# Reading a nanobody interface, mutation by mutation

The starting design is a 117-residue nanobody (VHH) directed at an N-acetyltransferase domain-containing protein. All structures and binding effects described here are inferred by computation, and none is measured.

Target sequence: MTEYKDSLAESFKAGVTTVRNDKFHRYELHVDGELAVISQFLDKPGHIDFIHTETKPQFNGQGLAKVLAHFALDDVVASGKRIIPHCPYIAAYLKKHEGYEQDVDWPAEMPVGEPDNE

Starting nanobody: QVQLQESGGGLVQAGGSLRLSCKASGITLSDFSMTWYRQAPGKERELVALIFTSGRTFTVDSVKGRFTISRDNVQNTVYLEMNNLKPEDTAVYYCNAKHRWTFEDYWGQGTQVTVSS

Co-folded model of the target and the binder:
């Protein structure tokens, strides 16, 4: 089973939709049509550089940011690009979850700040 | 109506400094992620620095250590301090405001920065 198929399966559970928004340079998670989580990136040659992840306050505590991170990281790998986790949330996610180790180029400076809400 | 107005550009010798300002009207900047982009002739527009609503910043590697983005929510203004300028920093610099939760996306008209050798 490919990482891409797992990403799509995650996007359809429980009224949740995940999508990549190239105009806004971010991955988005929507709950019943309302934007709930964003994960912003820079699209570089050979890399997707994640710079910010945030959950809308009314959706805090539901594990939605994990769902988006899984979708986004799988999508990056499926596209043949490598991951740079400048975003504190994505960096923390990668430290806790197996499967991406060979696809990550860690920044020389550790991400600063606290991971944003889930 | 929403307006972002950049200022502070100009001609400067290599190694010099400039401070760009982006003043907003019609929106409250504290609700927006603020980004400086630049575009050199014949090149695509590129992100330079970003400040999130939390105050956390991100700066691209090519200007890290030389450029600093900041905001003053009381003055409804975002700044770009540019130090140790190089000829390759020559570009039109644009201020951009993106709302996190709506699809609002506003741009200034740009300010020219020219760095002579």

Numbering runs sequentially along each chain and follows no antibody scheme.

The nanobody sits across the target's strands and neighbouring loops. Its CDR2 lies against target Leu42, Ile51, His52, His86 and Pro88. Its CDR3 covers target Phe24, Arg26 and the stretches Leu35–Ile38 and Glu54–Lys56. In the framework, Leu47 touches target Leu42, and Lys64 forms a salt bridge with target Glu109.

Each candidate is compared with the working design, meaning the best so far. Mutations are always in the binder.

## Candidate 1: R56L

Arg56, in CDR2, hydrogen-bonds to target His52 and the backbone of Ile51, and rests against Pro88. Once R56L is made, the predicted interaction is severely undermined. No reliable placement emerges for this variant. Leucine is shorter and has no side-chain hydrogen-bond donor, which probably costs the binder an anchor.

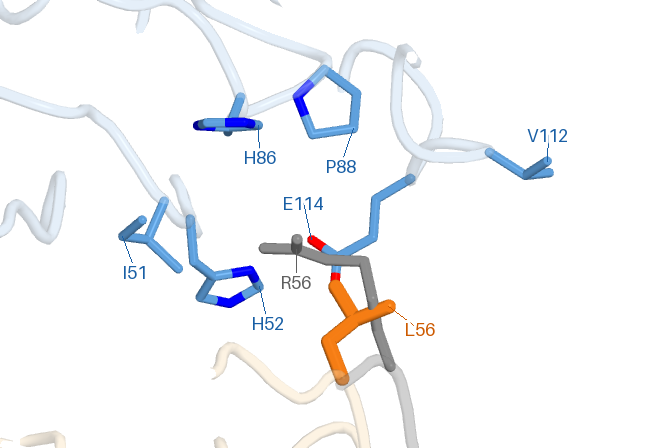
R56L near target Ile51, His52 and Pro88, with the old side chain gray, the new one orange and target residues blue. These views use one predicted model apiece and draw its polar contacts as dashes; the description keeps to bonds found in a majority of the models.

## Candidate 2: W101F

Trp101, in CDR3, spreads over target Leu35 through Ile38 and Glu54 through Lys56. The W101F mutant looks like a step backward in predicted binding. Its position on the target is uncertain. Phenylalanine remains aromatic, but its single ring may cover too little of this broad patch.

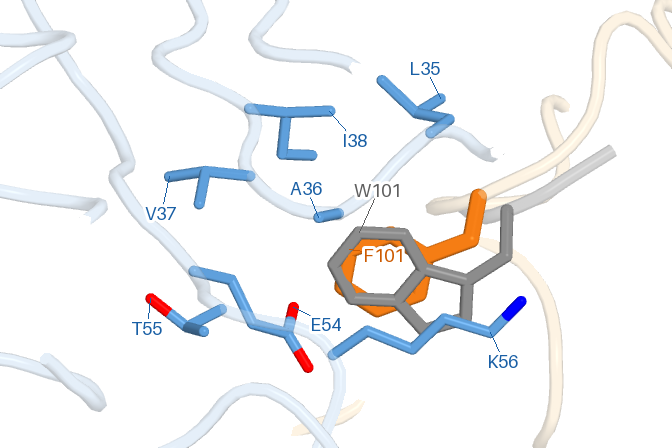
W101F beside target Leu35–Ile38 and Glu54–Lys56.

## Candidate 3: F58L

Phe58, in CDR2, lies against target Leu42, Ile51 and His86. Set against the working design, F58L is predicted to be far weaker. The model cannot place it with confidence. Leucine is also hydrophobic, so the likely loss is the reach and flat face of the ring.

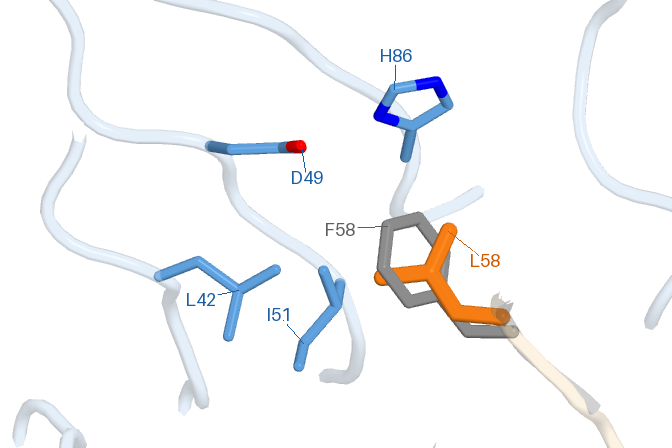
F58L near target Leu42, Ile51 and His86.

## Candidate 4: W101H

Histidine now replaces the CDR3 tryptophan that bridges the target strands carrying Ile38 and Glu54. This variant is expected to bind much less tightly than the working design. It has no dependable binding geometry. A small, polar ring probably offers too little surface for burying the target's aliphatic side chains.

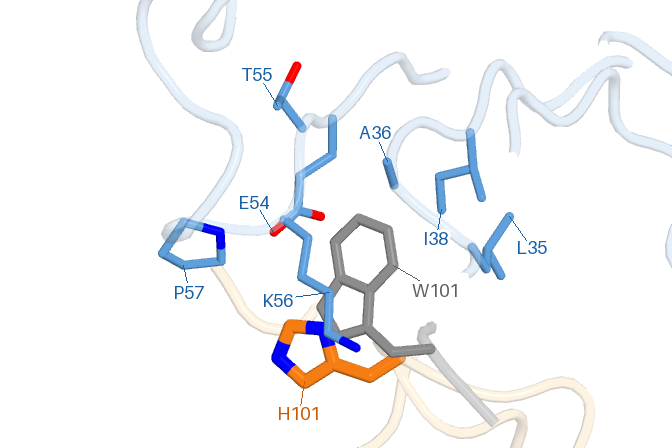
W101H laid onto the earlier design's pose, near target Leu35, Ile38 and Glu54.

## Candidate 5: E104V

Glu104, in CDR3, has no lasting contact with the target. E104V leaves predicted binding essentially unchanged, and the working design stays. Valine only grazes target Phe24, apparently too lightly for its hydrophobicity to matter.

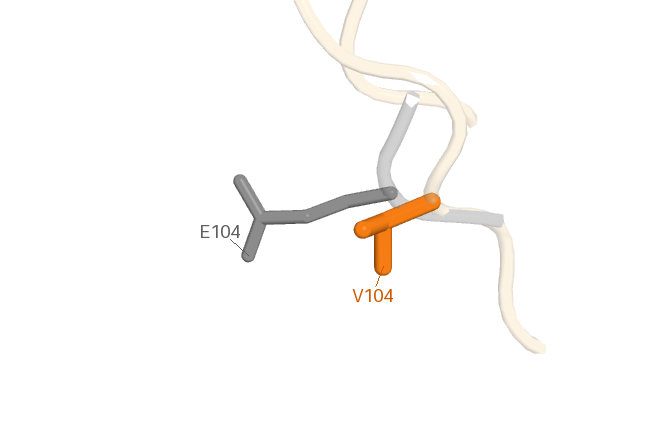
E104V, with no target residue close enough to be drawn.

## Candidate 6: L50F

Leu50, in CDR2, just brushes target Gln40 and Ile51. With L50F in place, the modelled interaction is badly weakened. The variant finds no well-defined position. The ring may crowd the interface or neighbouring binder residues, since a light contact need not mean spare room.

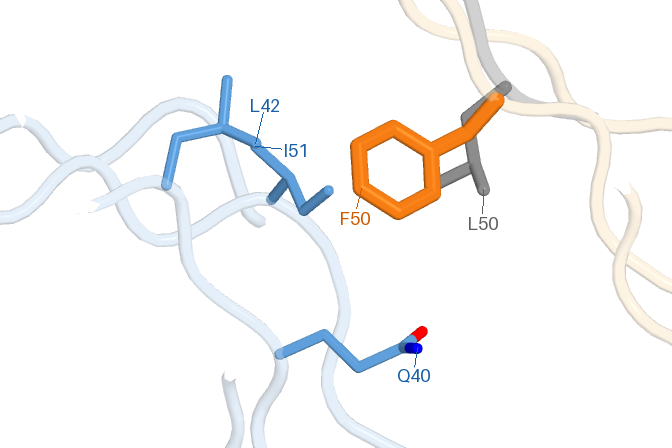
L50F near target Gln40, Leu42 and Ile51.

## Candidate 7: R56S

Serine replaces the CDR2 arginine that reaches target Ile51, His52 and Pro88. R56S looks like a large setback for predicted binding. How it would sit is unresolved. Serine can form hydrogen bonds, but it is probably too short to reach arginine's partners.

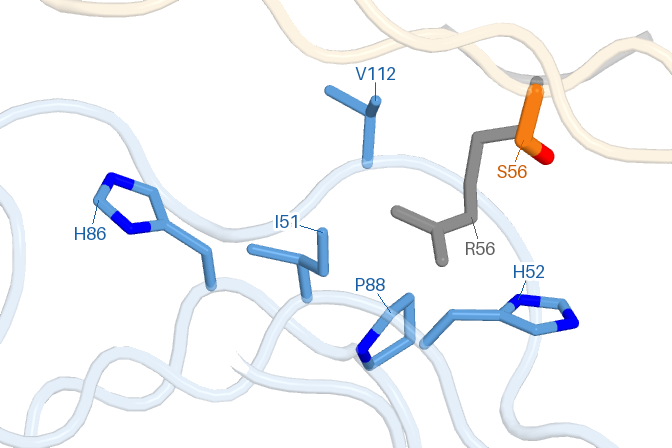
R56S laid onto the earlier design's pose, near target Ile51, His52 and Pro88.

## Candidate 8: W101L

Leucine takes the place of Trp101 over the target patch running from Leu35 to Lys56 on adjacent stretches of chain. Beside the working design, W101L comes out far weaker in prediction. No trustworthy complex results. Phenylalanine, histidine and leucine all fall short, phenylalanine least, suggesting that this site favors a large, hydrophobic aromatic face.

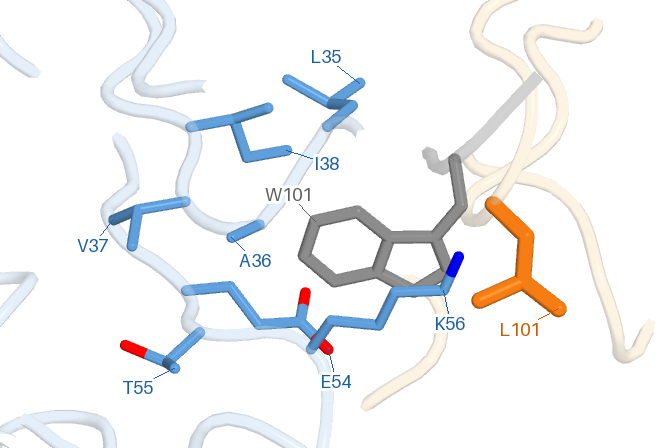
W101L laid onto the earlier design's pose, near target Leu35–Ile38 and Glu54–Lys56.

## Candidate 9: T53I

Thr53, in CDR2, skims target Glu54. The T53I variant is predicted to bind about as tightly as the working design, which is retained. Isoleucine skims the same residue, while binder Arg56 loses its hydrogen bond to target His52. That particular bond therefore seems dispensable.

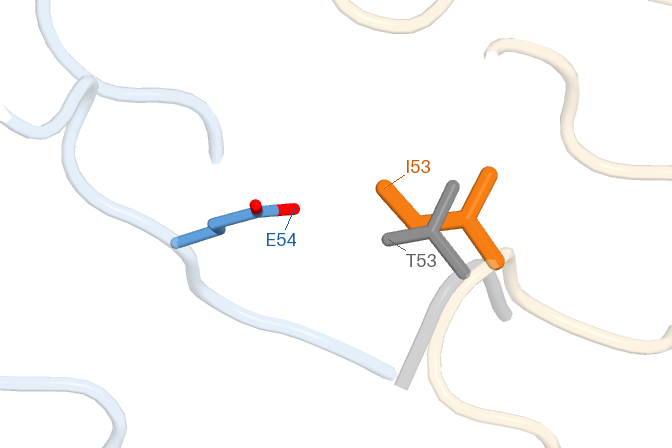
T53I beside target Glu54.

## Candidate 10: F103N

Phe103, in CDR3, rests against target Phe24. F103N strengthens predicted binding and enters the working design. Asparagine gives up the aromatic contact and hydrogen-bonds to target Arg26. Its amide oxygen is a natural acceptor for arginine, and this polar pairing may suit the site better than ring against ring.

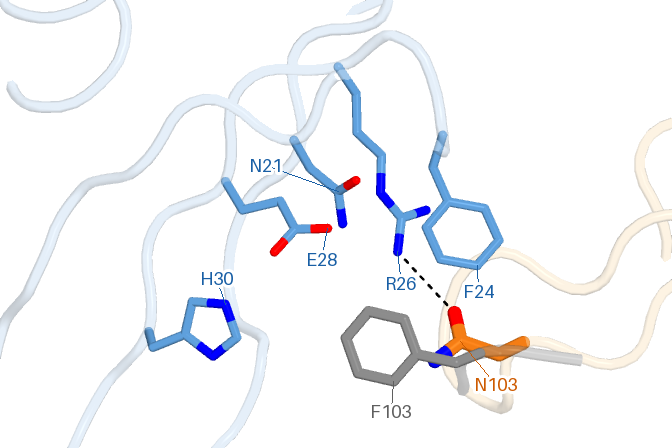
F103N near target Phe24 and Arg26.

## Candidate 11: S54D

Ser54, in CDR2, makes no persistent target contact. Once S54D is added to the F103N design, the predicted interaction is severely undermined. The variant cannot be placed reliably, and the contacts offer no explanation. The new charge may be poorly accommodated in the loop as it stands.

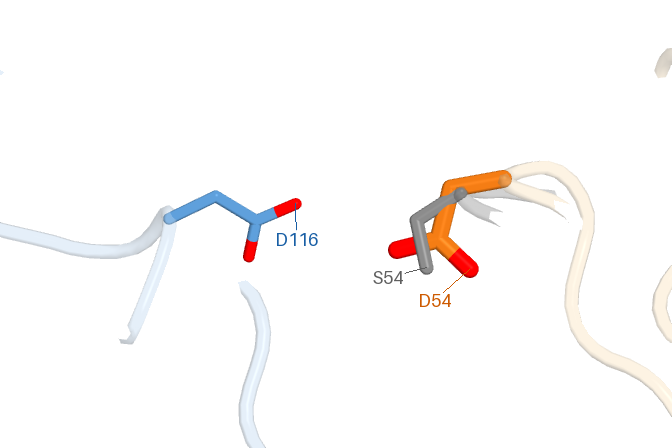
S54D with target Asp116.

## Candidate 12: F52P

Phe52, in CDR2, lies against target His52 in the working design. The F52P mutant looks like an improvement in predicted binding and is carried forward with F103N.

Proline keeps the contact with target His52, and the surroundings shift. Binder Ser33 gains a hydrogen bond to target Gln40, and binder Leu50 settles against target Leu42 and Ile51. Meanwhile, binder Arg56 loses its bond to His52, and binder Arg100 lifts off target Ile38. A compact, rigid residue plausibly lets the region around CDR2 sit closer to the target.

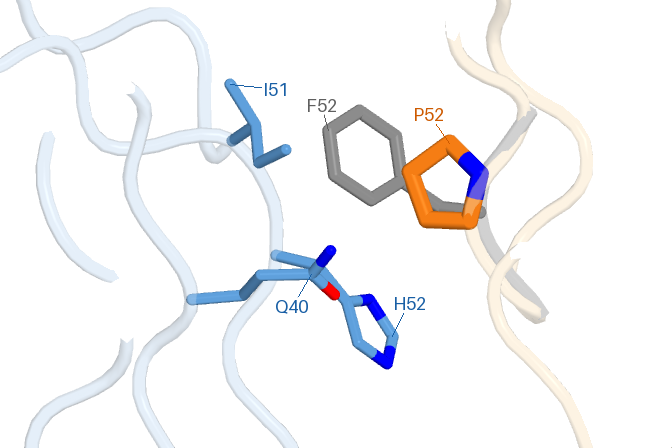
F52P near target Gln40, Ile51 and His52, with the old binder laid onto the new pose.

## Candidate 13: S54D

The same mutation is now made with Pro52 present, where binder Ser54 touches target His52. Relative to this working design, S54D is predicted to be stronger, and it joins F103N and F52P.

Aspartate keeps the contact and adds a hydrogen bond to target His52, a good partner for a carboxylate. The contrast with candidate 11 suggests that F52P brings this position within reach of that partner. The value of a mutation depends on its background.

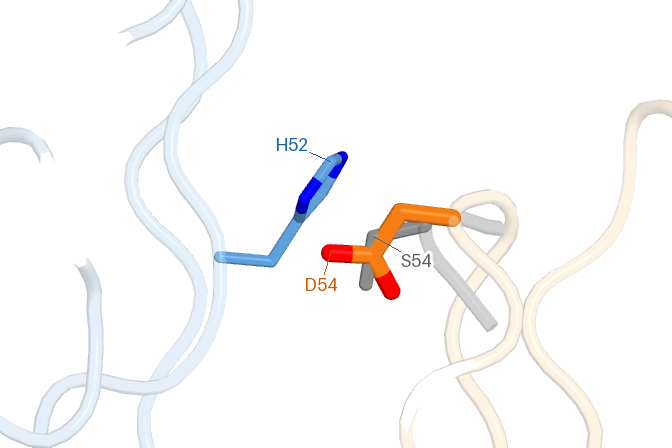
S54D beside target His52.

## Candidate 14: R56D

Arg56 still hydrogen-bonds to the backbone of target Ile51 and rests on Pro88. The R56D variant is expected to bind far less tightly than the working design.

Aspartate loses both interactions and only brushes target Val112. Binder Leu50, Asp54 and Arg100 also lose their packing against target Leu42, His52 and Glu54, respectively. A short carboxylate cannot donate a hydrogen bond to a backbone carbonyl, and losing this anchor seems to loosen the wider interface.

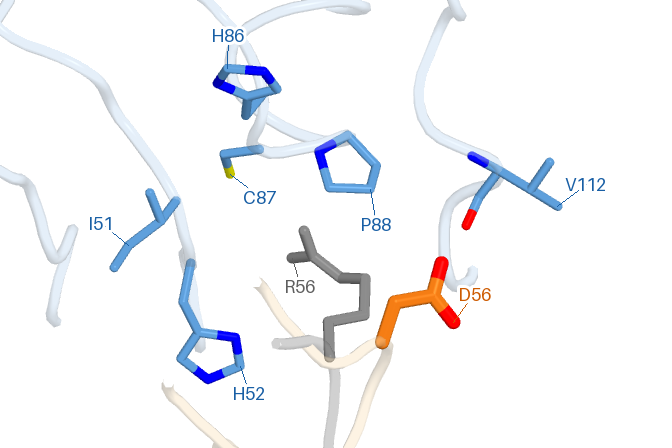
R56D near target Ile51, His52, Pro88 and Val112.

## Candidate 15: R56H

Histidine takes over from Arg56 at its contacts with target Ile51 and Pro88. R56H greatly weakens predicted binding. Histidine holds no stable target contact, and binder Leu50 leaves target Leu42. A regained salt bridge from binder Lys64 to target Glu109 does not compensate. Taken together, the replacements at 56 suggest a need for both arginine's length and its hydrogen-bond donors.

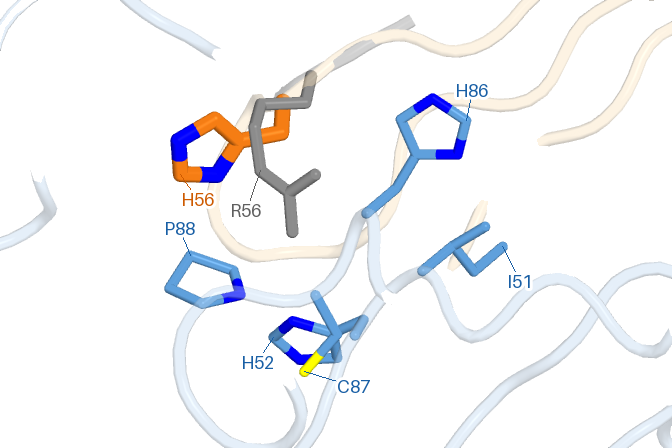
R56H near target Ile51, His86 and Pro88.

## Candidate 16: R100N

Arg100, in CDR3, lies against target Glu54, forms a salt bridge with it and makes a backbone hydrogen bond with target Arg26. Once R100N is made, the predicted interaction is roughly preserved, and the working design keeps arginine.

Asparagine retains the backbone bond, hydrogen-bonds to Glu54 and contacts target Ile38. A neutral polar partner thus appears to serve this glutamate about as well as a charged one.

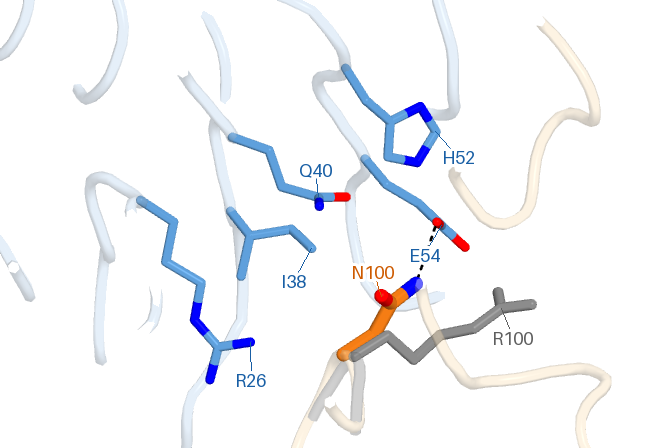
R100N near target Arg26, Ile38 and Glu54.

## Candidate 17: K98L

Lys98, in CDR3, lies against target Phe24. K98L looks like a major step backward in predicted binding. Leucine still contacts Phe24, though binder Leu50 loses target Leu42. The local contacts do not explain so large an effect. Lysine's charge or unbranched shape may help hold CDR3 in position.

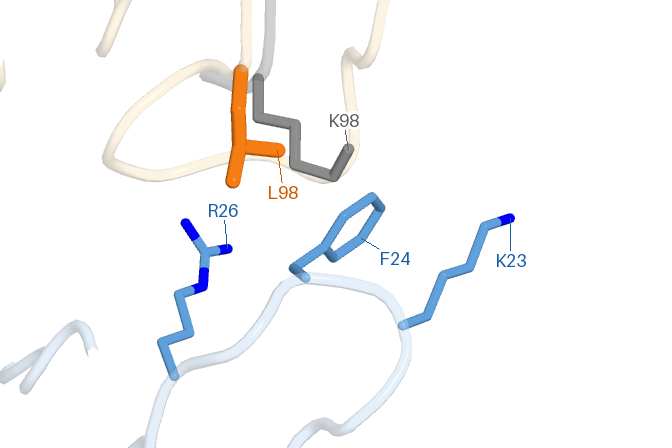
K98L near target Lys23, Phe24 and Arg26.

## Candidate 18: T53P

Thr53 now lightly touches target His52 and Glu54. Compared with the working design, T53P is predicted to be weaker. Proline has no consistent target contact, and binder Leu50 and Arg100 lose their packing against target Leu42 and Glu54, respectively. Isoleucine was tolerated here in an earlier background, so the likely problem is proline's backbone constraint, directly after Pro52.

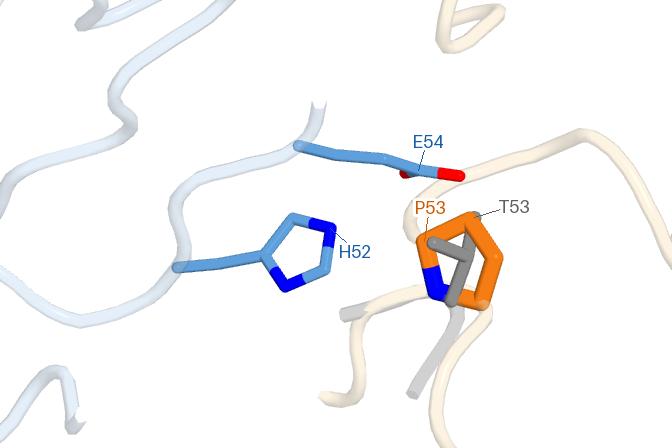
T53P near target His52 and Glu54.

## The resulting design

The best design is candidate 13, which carries F52P, S54D and F103N. It is predicted to bind far better than the starting design, and its interface is modelled with confidence.

Final nanobody: QVQLQESGGGLVQAGGSLRLSCKASGITLSDFSMTWYRQAPGKERELVALIPTDGRTFTVDSVKGRFTISRDNVQNTVYLEMNNLKPEDTAVYYCNAKHRWTNEDYWGQGTQVTVSS

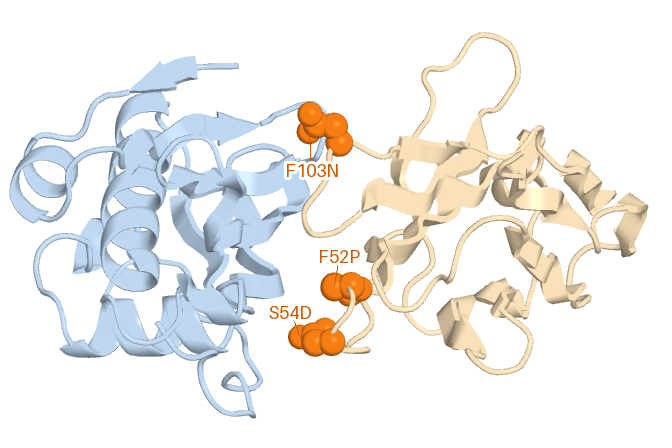
The whole final complex, with the target pale blue, the binder pale orange and the side chains that differ from the start as orange spheres.

## What this target wants from a binder

The predictions favor keeping the side chains that appear to carry the interface. Binder Arg56 supplies a long hydrogen-bond donor for the backbone of target Ile51 and rests on Pro88. Binder Phe58 sets a ring against target Ile51 and His86. Binder Trp101 lays a broad aromatic face over target Leu35, Val37, Ile38 and Glu54–Lys56.

Around target His52, they favor a compact proline at binder position 52 with an aspartate at 54. In this arrangement, binder Leu50 meets target Leu42 and Ile51, and binder Ser33 hydrogen-bonds to target Gln40.

In CDR3, they favor lysine at 98 against target Phe24, and either arginine or asparagine at 100 for target Glu54. Binder His99 and Arg100 make backbone hydrogen bonds with target Arg26, and binder Asp105 also contacts Phe24. Asparagine is preferred to phenylalanine at 103, although its bond to Arg26 is not among the final model's contacts.

The predictions disfavor smaller side chains at 56, 58 and 101, phenylalanine at 50, leucine at 98, proline at 53, and aspartate at 54 while Phe52 remains. Added hydrophobicity at the marginal positions 53 and 104 brings no expected gain.